# Side-chain changes in a nanobody directed at the toxin RelE

The starting design was a nanobody (VHH) modelled against RelE, the toxin of a bacterial addiction module. All structures and binding outcomes here are computational predictions, and none came from an assay.

Target sequence: MYSVLYTREAKESIGRLSLKKKRQIKAAVERIACNPAIGKYLTGDLKGLLSYRSGDYRIIYRIYHKEITVIIVTVAHRKDVYK

Starting nanobody: QVQLVESGGGLVQAGGSLRLSCAASGRTISGYDVGWFRQAPGKEREFVAVVEGGGGDTDYAHSVKGRFTISRDNAKNTVYLQMNSLKPEDTAVYYCAVINLTGPIGNRKYWGQGTQVTVSS

The two are predicted to dock like this:
């Protein structure tokens, strides 16, 4: 299981969520930590990042294989795109 | 730095179709979400459709669902909006936007210049 670290942006985004949604995101992050390859690789300028979808949320993260660590870069609701 | 150019707008009769293009230059957009938005005179800009980076999932505003289709051609660095069964209330300036979800909250979108769509009754 990979260690998990969060950027400031990710912590702030998660901190705004209801308790139910925090639990949903925690479960998704645990799945990523157990198998970081389950996300989809991004291309272009975002190469090296992965995206994992949990319901209406997207979790953007990076894998550091040597450190056995995942960094959660952002958590975003699809509604952020709607606005 | 990315430049977005929308094209394909014009005047069309109700019930007609148009295909909008959003061509990107200066930067590859394949990893980003790309959305279409529209703004009618006197109204706030509203969401129309989005295609996600990383998987190609799509979503639509309720008012256009079933009539509009967003698609992405990464080889051409271009996103399209196929608009069918057009109605006069679809009249607006249509903008594409590249959406970087890793950006600071409140500064995640980079906008094109827009293309006018006018639907006559």
């Amino acid at each position: 299981m990979y260690s998990v670290l969060y950027t400031r942006e990710a912590k702030e985004s998660i901190g705004r969520l209801s308790l139910k949604k925090k639990r949903q995101i925690k479960a998704a992050v645990e799945r990523i930590a157990c198998n970081p390859a389950i996300g989809k690789y991004l291309t272009g300028d975002l190469k090296g990042l992965l995206s994992y979808r949990s319901g209406d949320y997207r979790i953007i993260y990076r894998i550091y294989h040597k450190e056995i660590t995942v960094i959660i870069v952002t958590v975003a609701h699809r509604k952020d795109v709607y606005k | 730095q990315v430049q977005l150019v929308e094209s394909g707008g014009g005047l069309v009769q109700a019930g007609g179709s148009l295909r909008l293009s959003c061509a990107a230059s200066g930067r590859t957009i394949s990893g980003y979400d790309v959305g279409w938005f529209r703004q009618a005179p006197g109204k706030e800009r509203e969401f129309v459709a989005v295609v996600e980076g990383g998987g190609g999932d799509t979503d639509y505003a309720h008012s256009v669902k079933g009539r509009f289709t967003i698609s992405r051609d990464n080889a051409k660095n271009t996103v399209y909006l196929q608009m069918n069964s057009l109605k006069p209330e679809d009249t607006a300036v249509y903008y594409c936007a590249v959406i970087n979800l890793t950006g600071p909250i409140g500064n995640r979108k980079y906008w094109g210049q827009g293309t006018q769509v006018t639907v006559s009754s």

Residues are numbered sequentially along each chain, without an antibody numbering scheme. The nanobody's CDR1 lay along the target loop spanning Thr43 to Leu46. Acidic residues in CDR1 and CDR2 faced target Arg53, Arg58 and Arg78, while CDR3 reached the strand carrying Val73 to Ala76 and the helix bearing Glu9. Framework Phe37 and Phe47 rested on target Tyr82. Each candidate carried one change to the nanobody and was compared with the incumbent, the best design up to that point.

## 1. Serine 30 to asparagine

Ser30 in CDR1 hydrogen-bonded to target Thr43. With asparagine there, predicted affinity slipped. Asn30 kept the bond and added packing against target Thr43 and Gly44, so the contacts did not explain the loss.

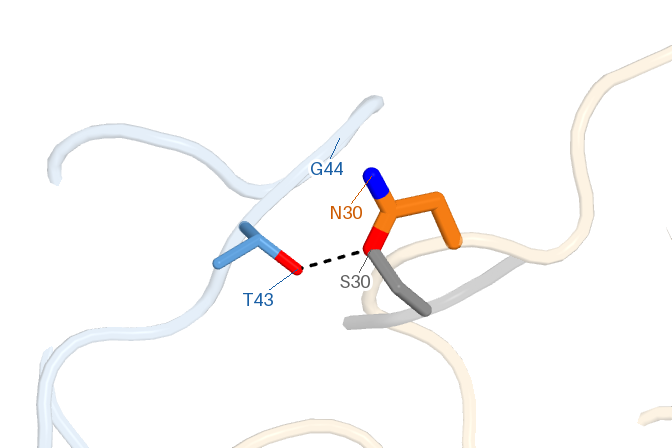
Serine 30 to asparagine beside target Thr43 and Gly44, with the old side chain gray, the new one orange and target residues blue. Dashes in these pictures mark polar contacts in a single prediction; the description keeps to bonds found in a majority of the models.

## 2. Leucine 101 to glutamate

Leu101 in CDR3 packed against target Arg58, Ala76 and Val81, and made a backbone hydrogen bond to Thr74. Glutamate badly hurt predicted binding. No reliable pose emerged, probably because a largely nonpolar patch could not accommodate a carboxylate.

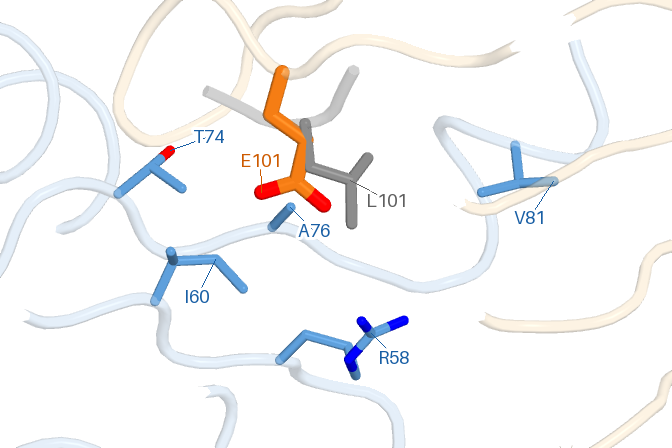
Leucine 101 to glutamate, overlaid on the earlier pose, with target Arg58, Ile60, Thr74, Ala76 and Val81.

## 3. Glycine 31 to glutamate

Gly31 in CDR1 hydrogen-bonded through its backbone to target Thr43. The glutamate form was predicted to perform far worse than the incumbent. It could not be placed with confidence, suggesting little room for a side chain against this loop.

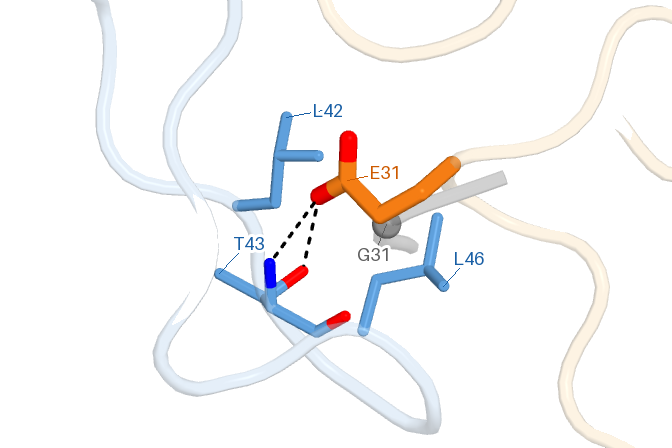
Glycine 31 to glutamate near target Leu42, Thr43 and Leu46.

## 4. Aspartate 59 to tryptophan

Asp59 in CDR2 packed and formed a salt bridge with target Arg78, and hydrogen-bonded to Tyr82. With tryptophan there, predicted affinity climbed, and this candidate became the incumbent. Trp59 gave up both polar links but still packed on Arg78. A broad indole against arginine may have been worth more than an exposed ion pair. Elsewhere, Gly31 lost its bond to target Thr43, and Leu101 its packing on target Arg58.

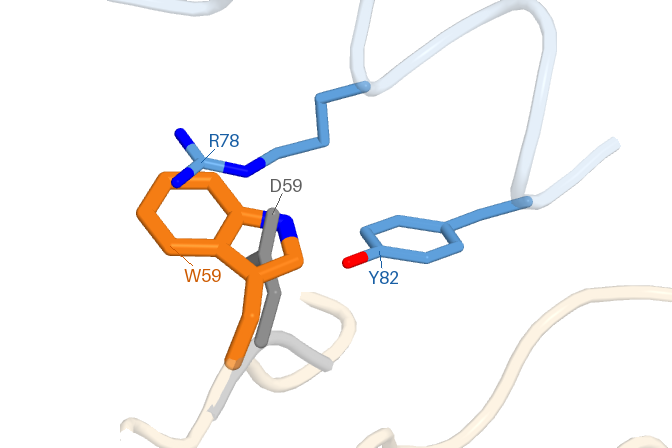
Aspartate 59 to tryptophan with target Arg78 and Tyr82.

## 5. Arginine 27 to histidine

Arg27 in CDR1 formed a salt bridge with target Asp45. Histidine hurt predicted binding. His27 hydrogen-bonded to the same aspartate, and Gly31 regained its bond to target Thr43, but a shorter, mostly neutral side chain probably complemented the acidic loop less well.

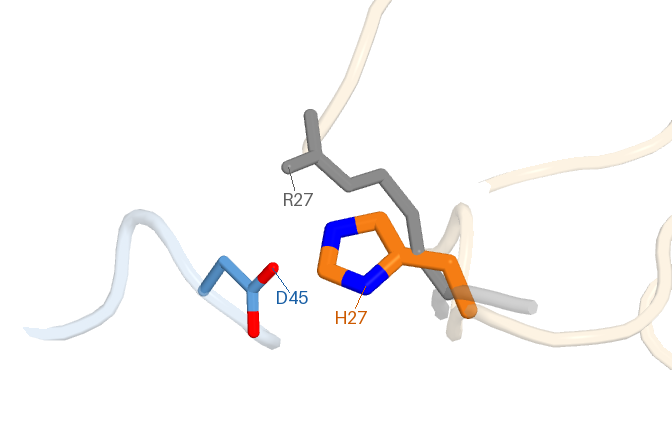
Arginine 27 to histidine beside target Asp45.

## 6. Threonine 102 to serine

Thr102 in CDR3 packed against target Val73. The serine form fared far worse than the incumbent in the prediction. Ser102 only grazed target Leu46, Leu49, Ile60 and Thr74, although the Gly31 bond to target Thr43 returned. Threonine's methyl group had presumably filled part of this hydrophobic surface.

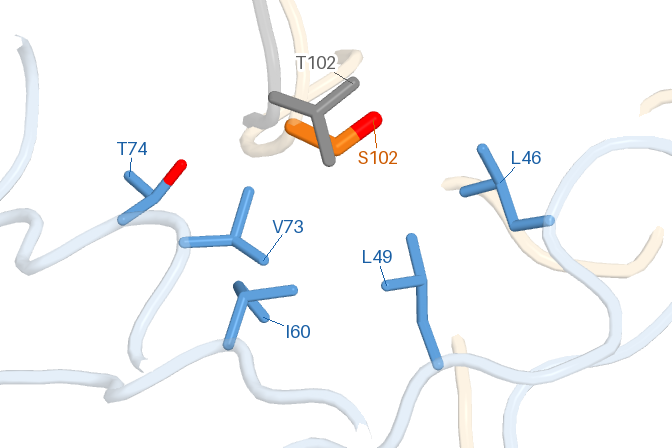
Threonine 102 to serine among target Leu46, Leu49, Ile60, Val73 and Thr74.

## 7. Isoleucine 99 to tyrosine

Ile99 in CDR3 rested on target Val81. With tyrosine there, predicted affinity fell sharply. Tyr99 packed on target Asp80 and Val81, but Glu52 lost its salt bridge and packing with target Arg58, and Leu101 its bond to target Thr74. The larger ring may have displaced neighbouring contacts.

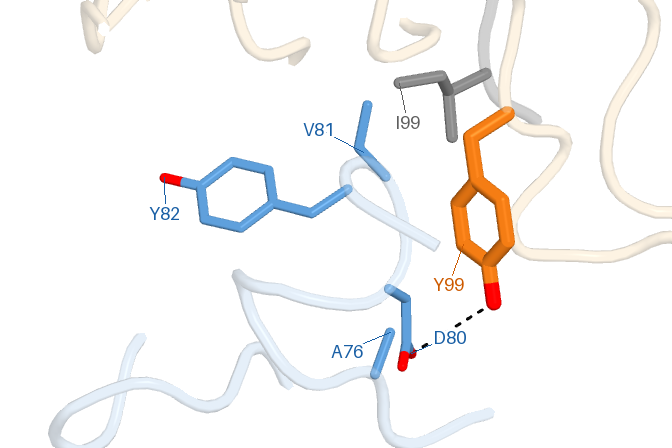
Isoleucine 99 to tyrosine with target Ala76, Asp80, Val81 and Tyr82.

## 8. Glycine 103 to lysine

Gly103 in CDR3 lay at the edge of the interface, brushing target Glu9. Lysine helped predicted binding and was carried forward with Trp59. Lys103 made no lasting target contact, so any benefit was probably indirect, perhaps through loop shape. Phe47 and Trp59 gained packing on target Val81, and Ile105 on target Lys83, while Phe37 left target Tyr82.

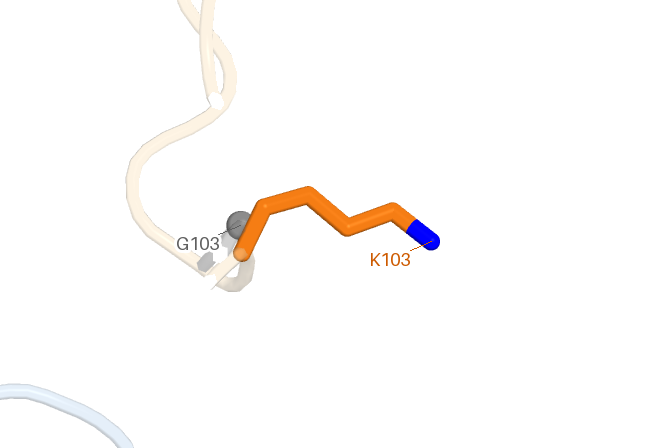
Glycine 103 to lysine, with no target residue close enough to be drawn.

## 9. Asparagine 100 to aspartate

Asn100 in CDR3 made only slight contact with target Leu46. The aspartate form was predicted to outperform the incumbent and replaced it. Asp100 touched the target just as lightly, but CDR1 rearranged. Thr28 and Gly31 formed backbone-to-backbone hydrogen bonds with target Asp45 and Thr43, respectively, while Arg27 lost its salt bridge and Tyr32 its hydrogen bond to Asp45. This main-chain pairing may account for the gain, though how aspartate promoted it was unclear.

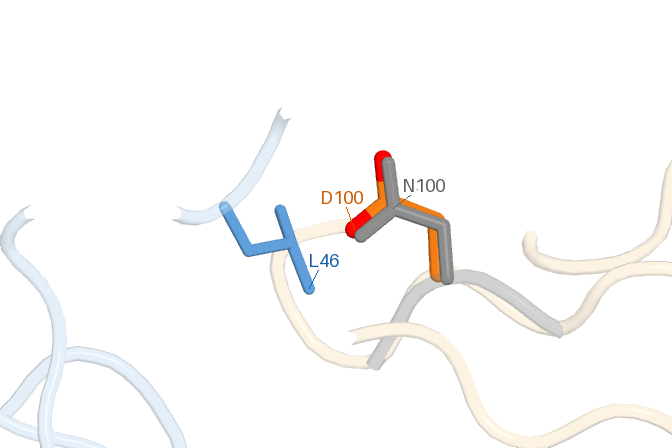
Asparagine 100 to aspartate near target Leu46.

## 10. Arginine 108 to serine

Arg108 in CDR3 formed salt bridges with target Glu9 and Asp80. With serine there, predicted affinity dropped. Ser108 held no steady contact, presumably lacking the reach and charge to engage either carboxylate. Thr28 also came away from target Gly44 and Asp45, and the restored salt bridge from Arg27 to Asp45 did not compensate.

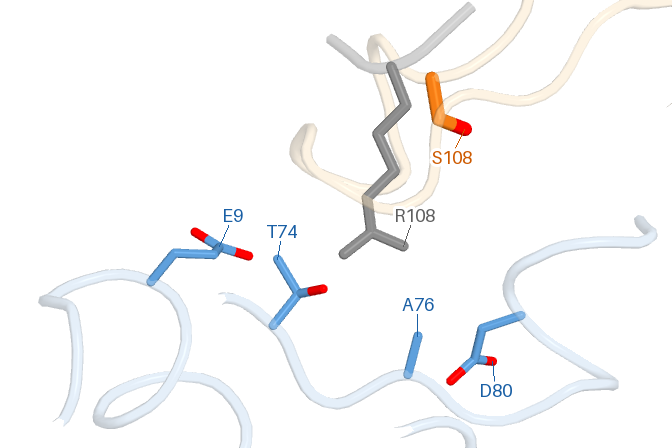
Arginine 108 to serine with target Glu9, Thr74, Ala76 and Asp80.

## 11. Proline 104 to tyrosine

Pro104 in CDR3 scarcely contacted target Glu9. Tyrosine weakened predicted binding. Tyr104 gained a backbone hydrogen bond to Glu9, but Thr28 lost its bonds to target Asp45, and Asp57 its salt bridge to target Arg78. Proline's rigidity may have helped to hold CDR3 in shape.

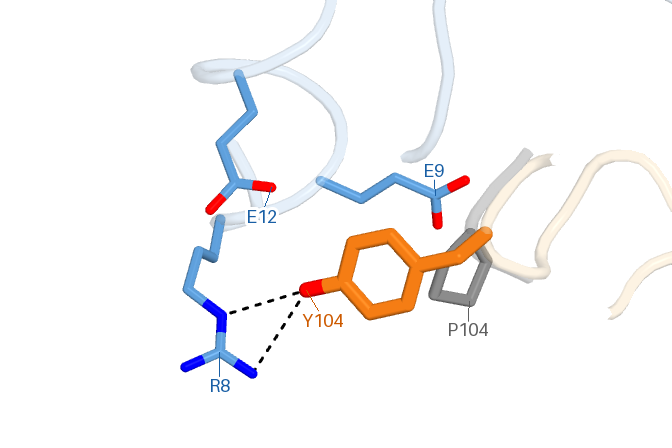
Proline 104 to tyrosine near target Arg8, Glu9 and Glu12.

## 12. Glycine 53 to lysine

Gly53 in CDR2 lightly touched target Leu42 and Arg58. The lysine form fell far below the incumbent in predicted binding. No convincing pose was found. A long side chain may have crowded this close approach, with positive charge near the target's basic residues adding to the cost.

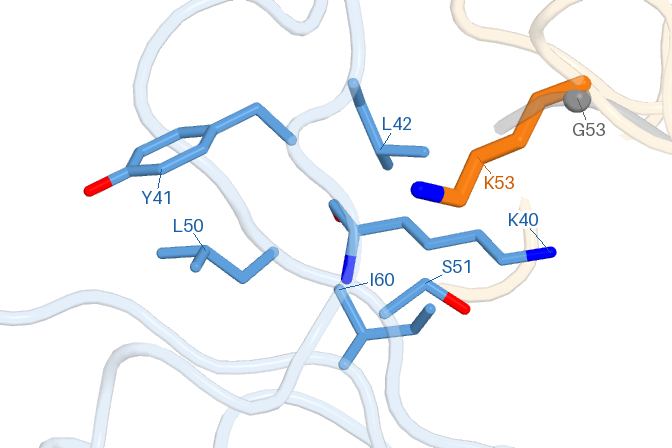
Glycine 53 to lysine, overlaid on the earlier pose, with target Lys40, Tyr41, Leu42, Leu50, Ser51 and Ile60.

## 13. Aspartate 33 to tyrosine

Asp33 in CDR1 formed a salt bridge with target Arg58. With tyrosine there, predicted affinity fell steeply. The model gave no dependable pose, plausibly because the change both removed a counter-charge and introduced a bulky ring.

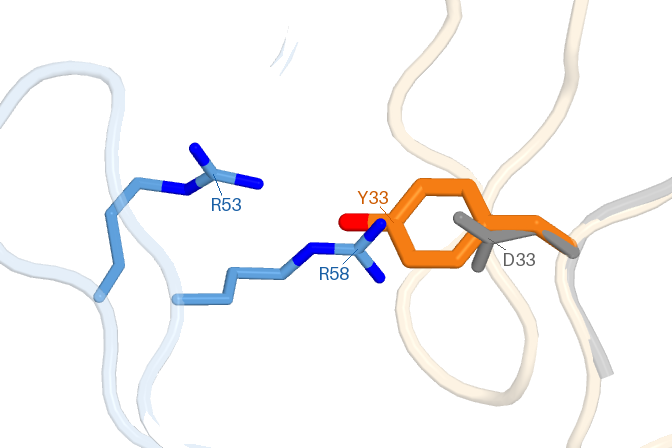
Aspartate 33 to tyrosine, overlaid on the earlier pose, with target Arg53 and Arg58.

## 14. Glycine 53 to glutamate

The incumbent retained Gly53, just in reach of target Leu42 and Arg58. Glutamate greatly hurt predicted binding. Glu53 formed a salt bridge with target Lys40 and packed on Leu42, yet Thr28 and Gly31 lost their main-chain pairing and Leu101 left target Ile60. Since both charges fared poorly here, bulk or the loss of glycine's flexibility was the likelier cause.

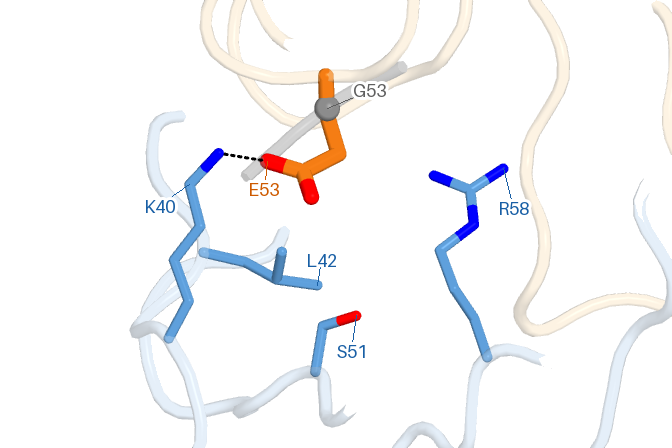
Glycine 53 to glutamate with target Lys40, Leu42, Ser51 and Arg58.

## 15. Arginine 108 to asparagine

Arg108 still bridged target Glu9 and Asp80. The asparagine form was predicted to perform worse than the incumbent. Asn108 merely skimmed target Val81, and Thr28 again lost its hold on target Gly44 and Asp45. As with serine, a neutral polar group apparently could not replace a long cation.

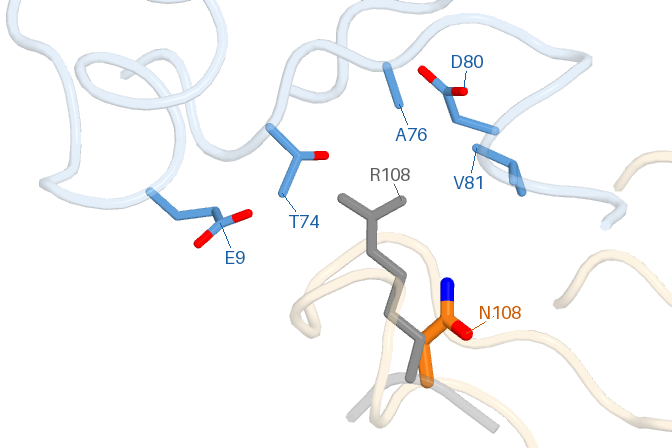
Arginine 108 to asparagine with target Glu9, Thr74, Ala76, Asp80 and Val81.

## 16. Leucine 101 to valine

Leu101 now packed on target Ile60 and Ala76 and kept its backbone bond to Thr74. With valine there, predicted affinity declined. Val101 preserved the packing but lost that bond, and the CDR1 main-chain pairing disappeared. Alongside the larger loss with glutamate, this suggested a need for both nonpolar character and leucine's shape.

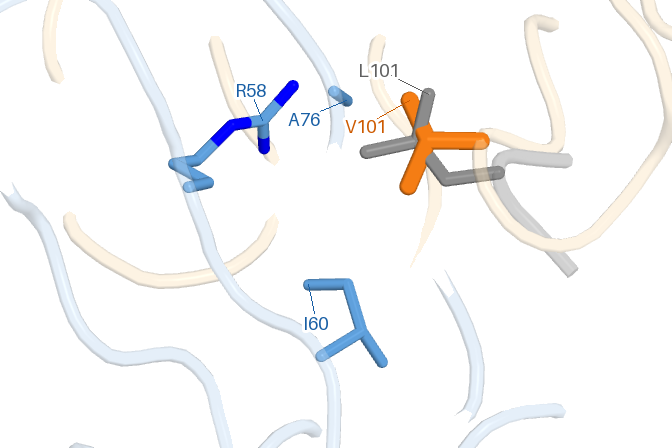
Leucine 101 to valine with target Arg58, Ile60 and Ala76.

## 17. Tryptophan 59 to aspartate

Trp59 packed against target Arg78 and Val81. Reverting to aspartate hurt predicted binding. Asp59 recovered its salt bridge to target Arg78 and hydrogen bond to Tyr82, but Asp57 lost its own bridge to Arg78 and Phe47 left target Val81. Tryptophan probably supplied packing while leaving Asp57 to pair with the charge.

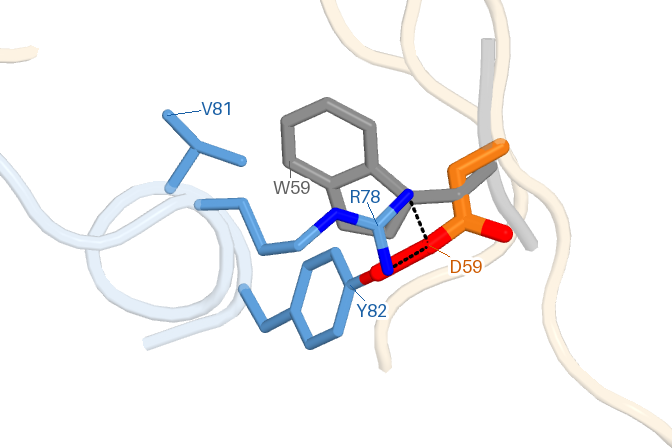
Tryptophan 59 to aspartate with target Arg78, Val81 and Tyr82.

## 18. Glycine 31 to tryptophan

Gly31 paired backbone to backbone with target Thr43. The tryptophan form did far worse than the incumbent in the prediction. Trp31 packed on target Lys40, Leu42 and Thr43 and hydrogen-bonded to Thr43, but the main-chain pairing of both residue 31 and Thr28 was lost. The ring probably wedged the loops apart.

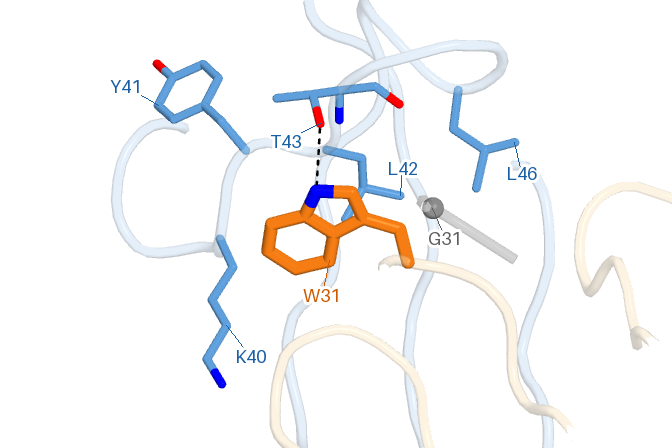
Glycine 31 to tryptophan with target Lys40, Tyr41, Leu42, Thr43 and Leu46.

## 19. Glycine 31 to threonine

Gly31 remained paired with the main chain of target Thr43. With threonine there, predicted affinity dropped sharply. Thr31 hydrogen-bonded to that backbone and packed on target Thr43 and Leu46, while Thr28 lost its pairing with target Asp45. Charged, aromatic and small polar replacements had all fared badly, suggesting that this position depended on glycine's size or backbone geometry.

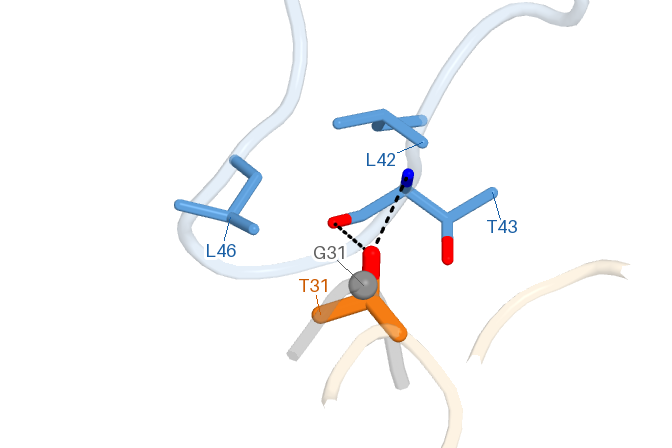
Glycine 31 to threonine with target Leu42, Thr43 and Leu46.

## The resulting design

The best design was candidate 9, which combined aspartate 59 to tryptophan, glycine 103 to lysine and asparagine 100 to aspartate. It had a confidently modelled interface and was predicted to bind far better than the starting nanobody.

Final nanobody: QVQLVESGGGLVQAGGSLRLSCAASGRTISGYDVGWFRQAPGKEREFVAVVEGGGGDTWYAHSVKGRFTISRDNAKNTVYLQMNSLKPEDTAVYYCAVIDLTKPIGNRKYWGQGTQVTVSS

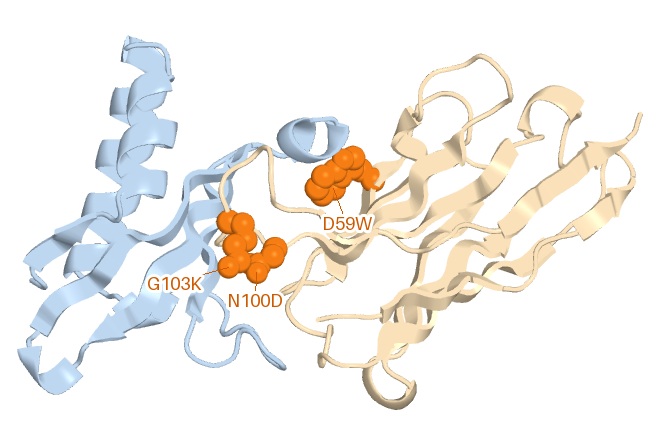
The final complex, with the target pale blue, the nanobody pale orange and the side chains that differ from the start as orange spheres.

## What the predictions favored against RelE

Along the target loop from Thr43 to Asp45, the predictions favored close main-chain pairing through binder Thr28 and Gly31, with serine at position 30 and arginine at 27. Target Arg53, Arg58 and Arg78 were met by binder Asp33, Glu52 and Asp57, while position 59 did better with an aromatic ring against target Arg78 and Val81 than with another acid.

The target surface around Ile60, Val73 and Ala76 favored the nonpolar packing of binder Leu101 and Thr102, and target Glu9 and Asp80 favored a long cation at binder position 108. Binder Asp100 and Lys103 improved the prediction with little direct contact.

The predictions disfavored side chains at binder positions 31 and 53, tyrosine at 33, 99 or 104, an acid at 101, and shorter residues at 101, 102 or 108. New local contacts often failed to pay when backbone hydrogen bonds were lost with them.